# Substitutions in a nanobody against a VRR-NUC domain-containing protein

Target sequence, VRR-NUC domain-containing protein from Pseudomonadota: MMTVEKDIEKYLIKRAKEIGALVRKCQWVGHNHCPDRILMLPHMTLWVEVKAPKQKPRAGQQREHERMRQHGQWVTVVASRADVDCLIAKLNDSES
Starting nanobody sequence: QVQLVESGGGSVQAGGSLRLSCAASGTLAGIAGLGWFRQAPGKEREGVAALDLLQHVEYYADSVKGRFTVSLDNAKNTVYLQMNSLKPEDTALYYCAATKRLRWSYDRPSDFRYWGQGTQVTVSA

Structure prediction before any mutation:
């Protein structure tokens, strides 16, 4: 039986590929709290943490995400299929 | 394509509180940022607070940190600015704004395409 978190992650992968993203699973070597997925688009790269509904990144993850943002990285969290749809809409409908 | 309507402005004595509302008609799905700006007579429009809807990050001008809180009610498509411990220097016309740009800053009005009409906040000494 697939967990709700795994279902959301599969949906993220599907929807991201539909808009032309290269999607990869990520893990730091020697460090903790790497976001779950990187989405590579021609004009940007986005790191995505996947959580079960109503869950937020743990404190260590939040600190790592903020450090990544301070180094010019885009980092977000999705916790539902609806979150994924909203994310995809922003990526598709963005203005440079 | 998105229309923004502010409300909740008014007059209050220093130390008081107000909550501004910005109702969005249409969808926020493609909106990457929502911001509050203000303009006092004789001054340039300045960024106050903003929400990054892509990354779920809040921004605040140094002058309002700890006193103002920005939030979003997705069900109502309404963004709020809770303003506490108000000072006379907070007196201004407050604007709600939205952007579809992924690369935007809370302190750059030119990054925001959609603007409300503004709501007046007056803080008496």
């Amino acid at each position: 039986m697939m967990t709700v978190e795994k279902d959301i992650e599969k949906y993220l992968i599907k929807r991201a590929k539909e808009i032309g993203a290269l999607v990869r699973k990520c893990q730091w070597v020697g460090h903790n709290h790497c976001p779950d997925r990187i989405l590579m688009l021609p004009h940007m790269t986005l790191w995505v943490e996947v959580k079960a509904p109503k869950q937020k990144p743990r404190a260590g993850q939040q600190r790592e995400h903020e450090r990544m943002r301070q180094h010019g990285q885009w980092v977000t969290v999705v916790a539902s299929r609806a979150d994924v749809d909203c994310l995809i809409a922003k990526l598709n409908d963005s203005e440079s | 394509q998105v229309q923004l309507v502010e409300s909740g402005g008014g007059s209050v004595q220093a130390g008081g509180s107000l909550r501004l509302s910005c109702a969005a008609s249409g969808t926020l799905a493609g909106i990457a940022g929502l911001g509050w700006f203000r303009q006092a007579p004789g001054k340039e429009r300045e960024g106050v607070a903003a929400l990054d809807l892509l990354q779920h990050v809040e921004y605040y001008a140094d002058s309002v940190k700890g006193r103002f809180t920005v939030s979003l009610d997705n069900a109502k498509n309404t963004v709020y600015l809770q303003m506490n411990s108000l000072k006379p220097e907070d007196t201004a016309l407050y604007y709600c704004a939205a952007t579809k740009r992924l690369r935007w800053s809370y302190d750059r009005p030119s990054d925001f395409r959609y603007w409300g009409q503004g709501t007046q906040v007056t803080v008496s000494a």

The target belongs to a family of nuclease domains. Residues in both chains are numbered sequentially, not by an antibody scheme. All structures here were modelled, and whether each substitution helped, hurt or left binding unchanged was also computed, not measured.

The target's site combined greasy surface, at Met44 and Trp74, with positive charge at Arg69 and Lys90 and negative charge at Glu95. In the starting nanobody, CDR1 reached Lys90 through the backbone of Ala29. CDR2 laid Leu54 on Trp74 and Lys90, and Gln55 on Arg69, Trp74 and Val75. CDR3 placed Leu102 against Met44, Trp74 and Ser94, while Arg113 formed a salt bridge with Glu95.

## V57D + L102Y

The first variant changed two loops. In CDR2, Val57 had rested on the target's Arg69; in CDR3, Leu102 had covered Met44, Trp74 and Ser94.

The pair was predicted to diminish binding strongly, so the parent sequence stayed as it was. Neither new side chain could be placed reliably, so the contacts don't explain the loss or divide it between the two substitutions.

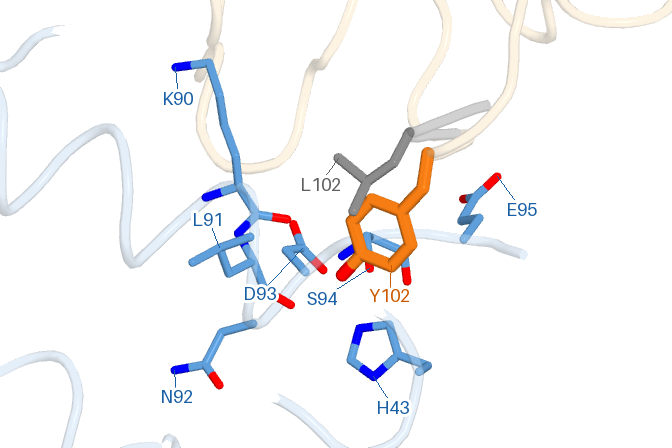
Close-up of L102Y laid onto the earlier design's pose, near target residues His43, Lys90, Ser94 and Glu95, with the old side chain gray, the new one orange and the target blue. Each close-up shows one of several predicted models, with close polar atoms joined by dashes; some don't hold up in repeat predictions, and the text doesn't count them.

## L102R

Here Leu102 was replaced on its own, exchanging a greasy side chain for a long, positively charged one beside Met44, Trp74 and Ser94.

Predicted affinity decreased sharply, and the parent sequence was kept. The model gave no dependable position for Arg102. Losing the greasy contact may have mattered, but that is only an inference.

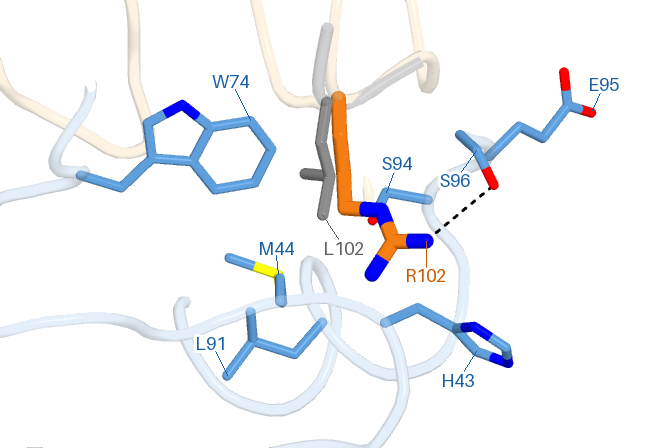
Close-up of L102R with target residues Met44, Trp74, Ser94 and Glu95.

## A29D + L54M

Ala29, in CDR1, had made a backbone hydrogen bond to Lys90. Leu54, in CDR2, had sat on Trp74 and Lys90, with its backbone hydrogen-bonded to Thr76.

This variant brought a predicted loss, and the parent sequence stood. Met54 kept the bond to Thr76 and touched more of the target, adding Leu46, Leu87 and Leu91. Asp29, however, lost the bond to Lys90 and lay near Asp93, where two negative charges may have been unfavorable. The data can't separate the two substitutions.

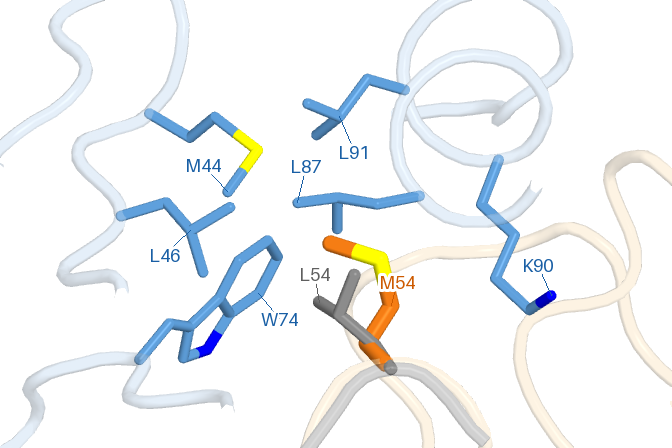
Close-up of L54M with target residues Leu46, Trp74, Leu87 and Lys90.

## Q55M + H56D

Both positions were in CDR2. The Gln55 side chain had hydrogen-bonded to Arg69 and to the backbone of Val75, while His56 had hydrogen-bonded to Thr76 and to the backbone of Val77.

The double substitution was predicted to be deleterious and was not carried forward. Met55 still covered Arg69 and Trp74 but made no hydrogen bonds, and Asp56 found no steady partner. Swapping polar Gln for greasy Met probably cost something here, though the share due to Asp56 is unknown.

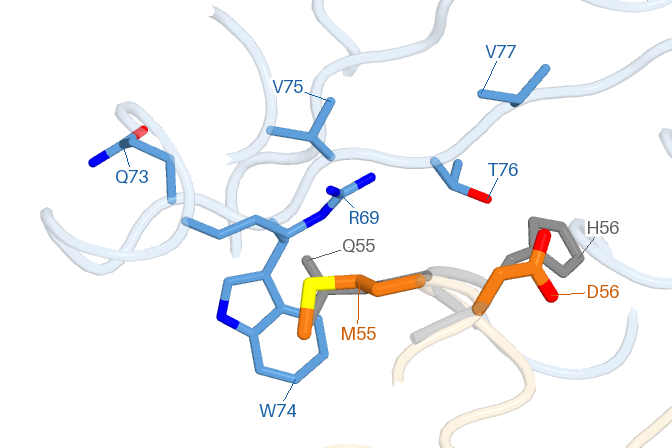
Close-up of Q55M + H56D with target residues Arg69, Trp74, Val75 and Thr76.

## L102A

Leu102 was next cut back to Ala, which is also nonpolar but much smaller. The question was how much the bulk over Met44, Trp74 and Ser94 counted.

A large predicted loss followed, leaving the parent sequence unchanged. The model was not confident of the new pose. The likely reason is size: Ala is too short to cover what Leu had covered.

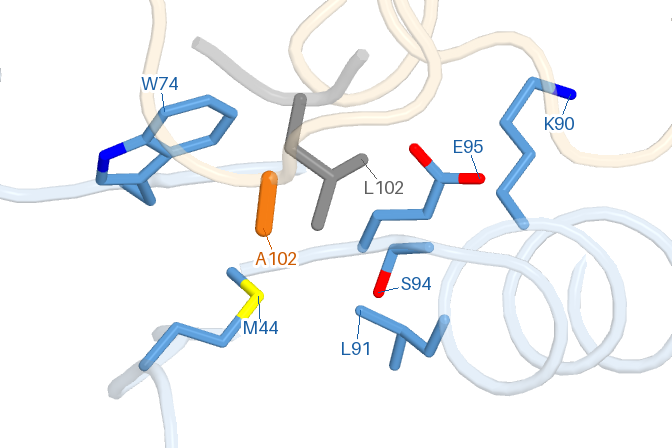
Close-up of L102A with target residues Met44, Trp74, Ser94 and Glu95.

## A32M

Ala32, in CDR1, had lain at the edge of the interface, only just reaching Lys90. Met put a longer, flexible, greasy side chain there.

The substitution was predicted to boost binding, and A32M became part of the parent sequence. Met32 rested on Ser94, and the backbone of residue 102 now hydrogen-bonded with that of Glu95. Some bonds were lost, including Ala29 to Lys90. The added reach of Met probably helped by filling a thinly covered spot.

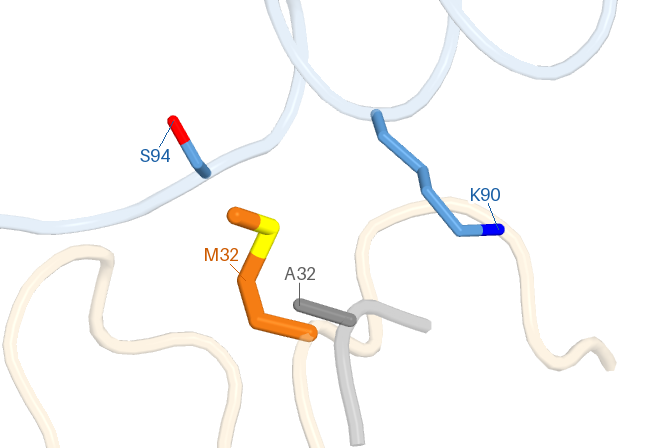
Close-up of A32M with target residues Lys90 and Ser94.

## L53S + L102S

Leu53, in CDR2, had made only slight contact with Lys90. Leu102 had covered Met44 and Trp74, with its backbone bonded to Glu95. Both became small, polar Ser.

Binding was predicted to fall steeply, and the parent sequence was retained. Ser53 stayed as marginal as Leu53 had been. Ser102 gained a side-chain hydrogen bond to the backbone of Glu95 but no longer covered Met44 or Trp74. That lost greasy contact is the likelier cause, although the two substitutions were not tested apart.

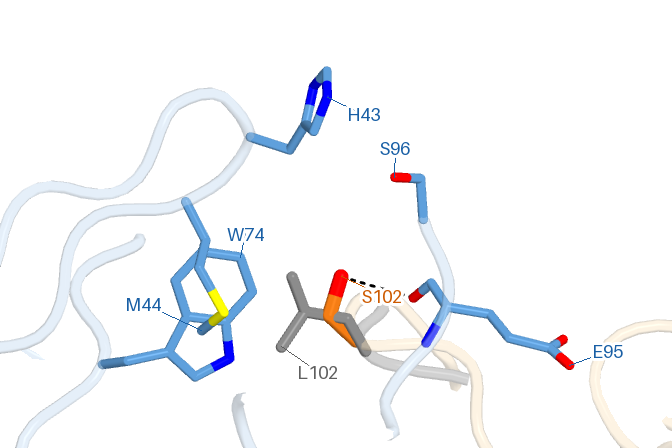
Close-up of L102S with target residues Met44, Trp74 and Glu95.

## G30P + L102R

Gly30, in CDR1, had skirted Ala89, Lys90, Asp93 and Ser94. L102R returned, this time with Met32 already in place and Pro at position 30.

There was a predicted gain, and both substitutions entered the parent sequence. Pro30 rested on Asp93. Arg102 kept Met44 and Trp74 covered, reached Glu95 and hydrogen-bonded to Ser94. Its positive charge suits Glu95. The same Arg had been predicted to be harmful in the earlier background, so Met32, Pro30 or both may have made the difference; this variant can't say which.

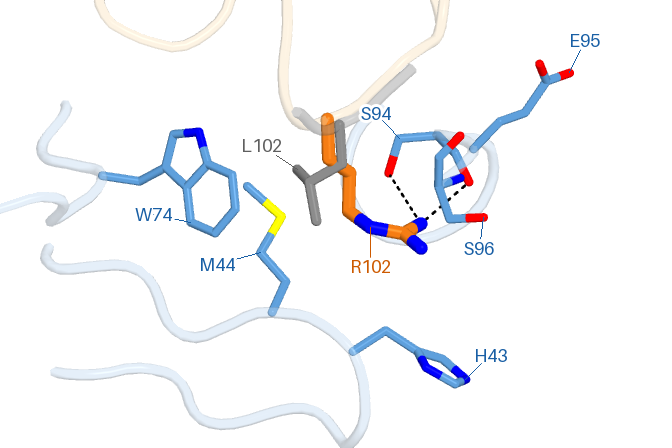
Close-up of L102R with target residues Met44, Trp74, Ser94 and Glu95.

## Q55T + H56F

Gln55 still bonded to Arg69 and the backbone of Val75, and His56 to Thr76. Thr is shorter than Gln; Phe is aromatic and lacks the polar atoms of His.

Predicted affinity decreased greatly, and the parent sequence held. Thr55 only grazed Arg69, Val75 and Thr76, and Phe56 had no steady contact. Thr was probably too short to replace Gln, but Phe56 may have contributed.

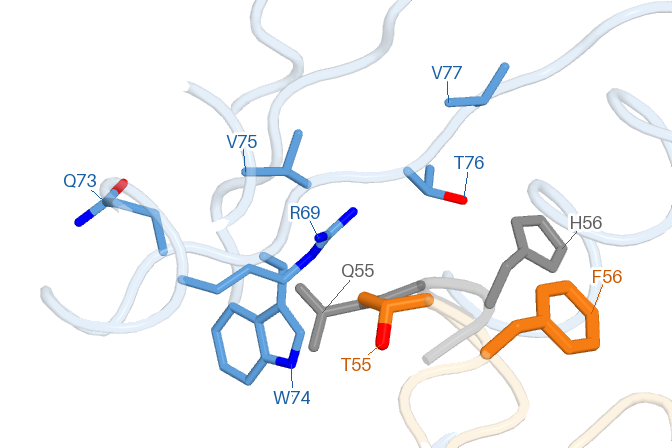
Close-up of Q55T + H56F with target residues Arg69, Trp74, Val75 and Thr76.

## L54G + R101K

Leu54 now lay on Leu46, Trp74 and Lys90. Arg101, in CDR3, had only light contact with Glu95 and Ser96. Gly removed one side chain, while Lys preserved the other's positive charge.

The variant was predicted to be strongly deleterious, so neither substitution was adopted. No reliable pose emerged for either residue. Since Gly has no side chain to cover Trp74, position 54 is the more likely source of the loss, but this is unproven.

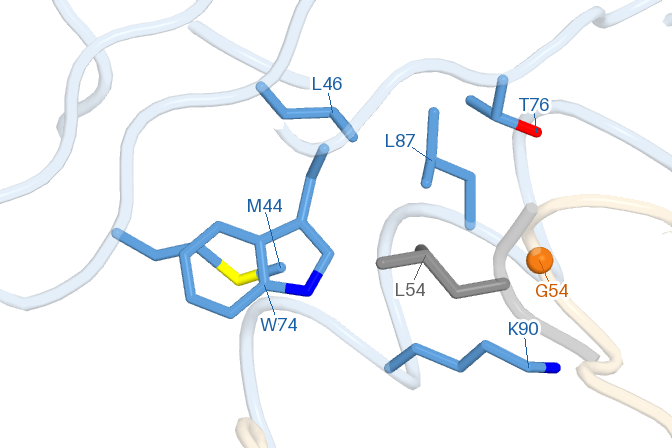
Close-up of L54G laid onto the earlier design's pose, with target residues Leu46, Trp74, Thr76 and Lys90.

## I31F + V57D

Ile31, in CDR1, had been a marginal neighbor of Lys90. Val57 had rested on Arg69, whose positive charge might seem to invite Asp.

The pair was predicted to be neutral, and the parent sequence was left alone. Phe31 stayed marginal. Asp57 did not settle on Arg69; it lay near Glu66, a residue of like charge, which may have offset any benefit.

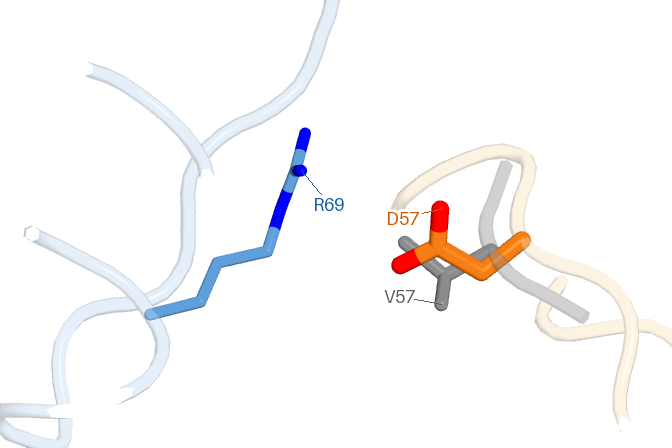
Close-up of V57D with target residue Arg69.

## I31F + H56G

I31F appeared again, now beside a change at His56, which had hydrogen-bonded to Thr76. Gly removed that side chain altogether.

This combination was predicted to be beneficial, and both substitutions joined the parent sequence. Phe31 again made only slight contact with Lys90, and Gly56 had no steady contact, while Leu54 now touched Thr76. The contacts don't account well for the gain, and neither substitution can claim it alone.

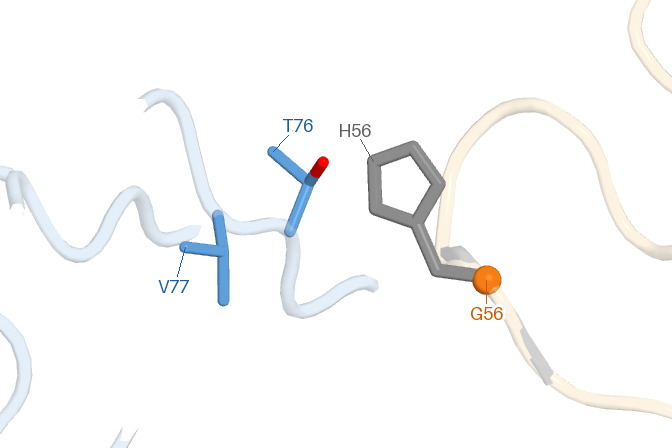
Close-up of H56G with target residues Thr76 and Val77.

## Q55Y

Gln55 was replaced alone, by a larger aromatic residue. It had bonded to Arg69 and to the backbone of Val75 while covering Arg69 and Trp74.

A large predicted loss resulted, and Gln55 remained. Tyr55 covered Arg69, Trp74, Val75 and Thr76 and kept the bond to Val75, but not the one to Arg69. Leu54 also lost Lys90, and Val57 lost Arg69. The bulkier ring may have disturbed its neighbors.

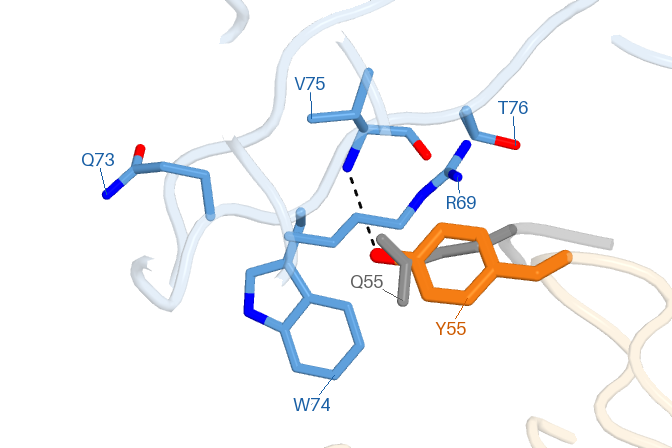
Close-up of Q55Y with target residues Arg69, Trp74, Val75 and Thr76.

## L54I

Leu54 had covered Trp74, Thr76 and Lys90. Ile has the same size and greasiness but branches closer to the backbone.

Even so, the substitution was predicted to diminish binding severely, and Leu54 stayed. Ile54 kept Trp74, Lys90 and the backbone bond to Thr76. Elsewhere, Arg102 lost Trp74 and Arg103 lost its bond to the backbone of Gly72. The different shape may be to blame, but the contacts only partly explain so large a drop.

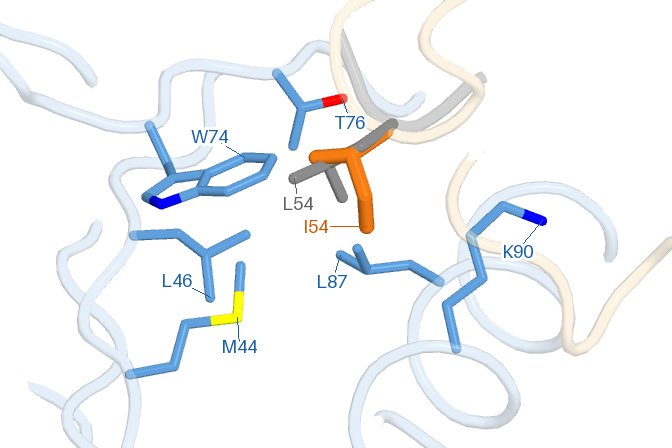
Close-up of L54I with target residues Leu46, Trp74, Thr76 and Lys90.

## L28K + A29K

Both positions were in CDR1. Leu28 had hardly met Lys90, while Ala29 had touched Cys86 and bonded to Lys90 through its backbone.

Predicted affinity dropped by a large margin, and the parent sequence was unchanged. Lys29 formed a salt bridge with Asp93, yet the bond to Lys90 disappeared and Leu54 lost Lys90 and Thr76. Added positive charge near Lys90 may have been unwelcome. The new salt bridge evidently did not compensate.

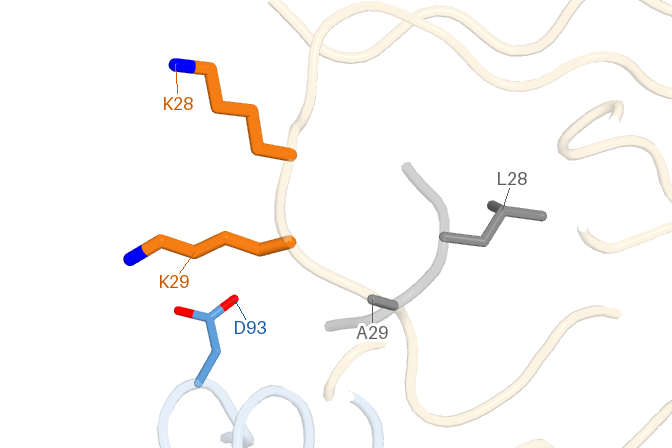
Close-up of A29K + L28K with the old binder laid onto the new pose, near target residue Asp93.

## V57Y + R113L

Val57 had rested on Arg69. Arg113, in CDR3, had formed a salt bridge with Glu95.

The outcome was a predicted loss, so neither substitution was kept. Tyr57 shifted to a faint contact with Glu66, and Leu113 only brushed Glu95. Leu has no charge with which to keep the salt bridge, a probable cost, though Tyr57 may share the blame.

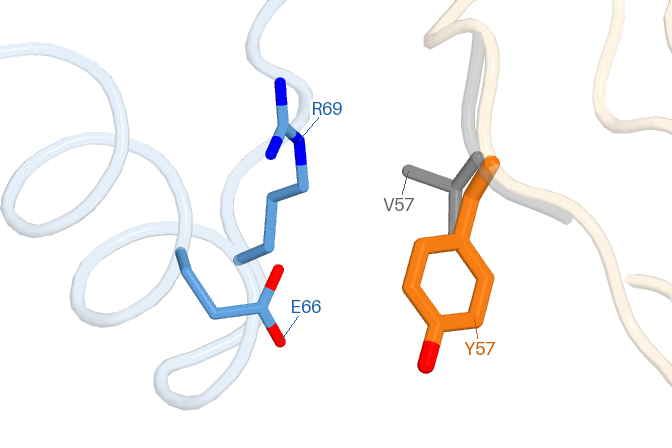
Close-up of V57Y with target residues Glu66 and Arg69.

## K100R + R103V

Lys100 had touched Glu95 and joined it in a hydrogen bond between backbones. Arg103 had covered Trp74, and its side chain had bonded to the backbone of Gly72.

Binding was predicted to weaken markedly, and the parent sequence stood. Neither new residue was placed with confidence. Val cannot form the side-chain hydrogen bond Arg103 had made, a plausible cause, but the effect of K100R remains unknown.

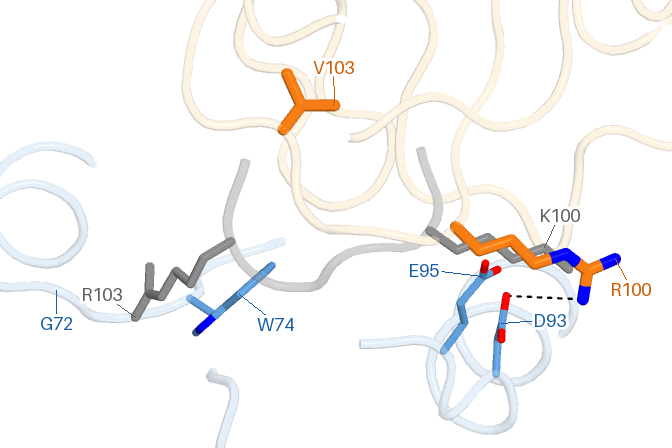
Close-up of K100R + R103V with target residues Gly72, Trp74, Asp93 and Glu95.

## The final design

The best design overall carried G30P, I31F, A32M, H56G and L102R, and its predicted binding was far stronger than the starting nanobody's.

Final nanobody sequence: QVQLVESGGGSVQAGGSLRLSCAASGTLAPFMGLGWFRQAPGKEREGVAALDLLQGVEYYADSVKGRFTVSLDNAKNTVYLQMNSLKPEDTALYYCAATKRRRWSYDRPSDFRYWGQGTQVTVSA

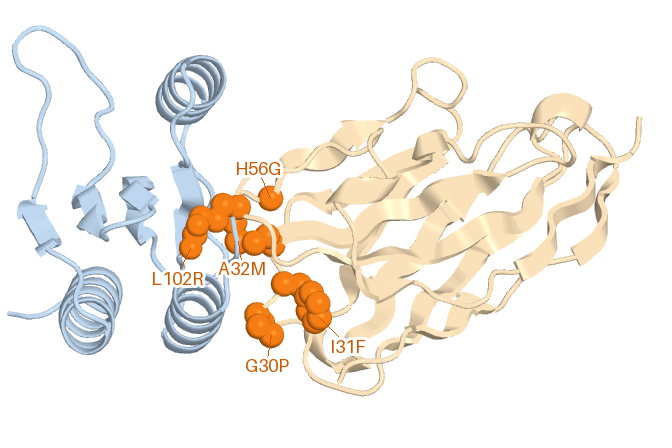
The whole final complex, with the target pale blue, the binder pale orange and the side chains that differ from the start shown as orange spheres.

## What this target wants from a binder

The predictions favor a long side chain at position 102, over Met44 and Trp74. Leu served in the starting background, where Ala or Arg alone was harmful; Arg served once Met32 and Pro30 were present, adding contacts with Ser94 and Glu95. Ser, tried alongside another change, also fared badly.

In CDR2, they favor Leu at 54 against Trp74 and Lys90: Ile alone was costly, and the pairs containing Met or Gly also lost. Gln at 55 should keep its hydrogen bond to Arg69, which Tyr, Met and Thr all failed to preserve. Position 56 accepted Gly alongside Phe31. At 57, Val is the safer choice; Asp was neutral in one pair, and Tyr belonged to a losing one.

In CDR1, Met at 32 is the clearest gain, having been tested alone. Pro30 looks compatible, but its own effect is unknown. Ala at 29 is best left in place, since pairs introducing Asp or Lys there both lost.

In CDR3, Arg113 facing Glu95 and Arg103 near Gly72 and Trp74 seem worth keeping, as does Lys100, though all three were tested only in pairs. Above all, the predictions advise against shrinking residue 102, reshaping Leu54, or trading Gln55's hydrogen bond for bulk.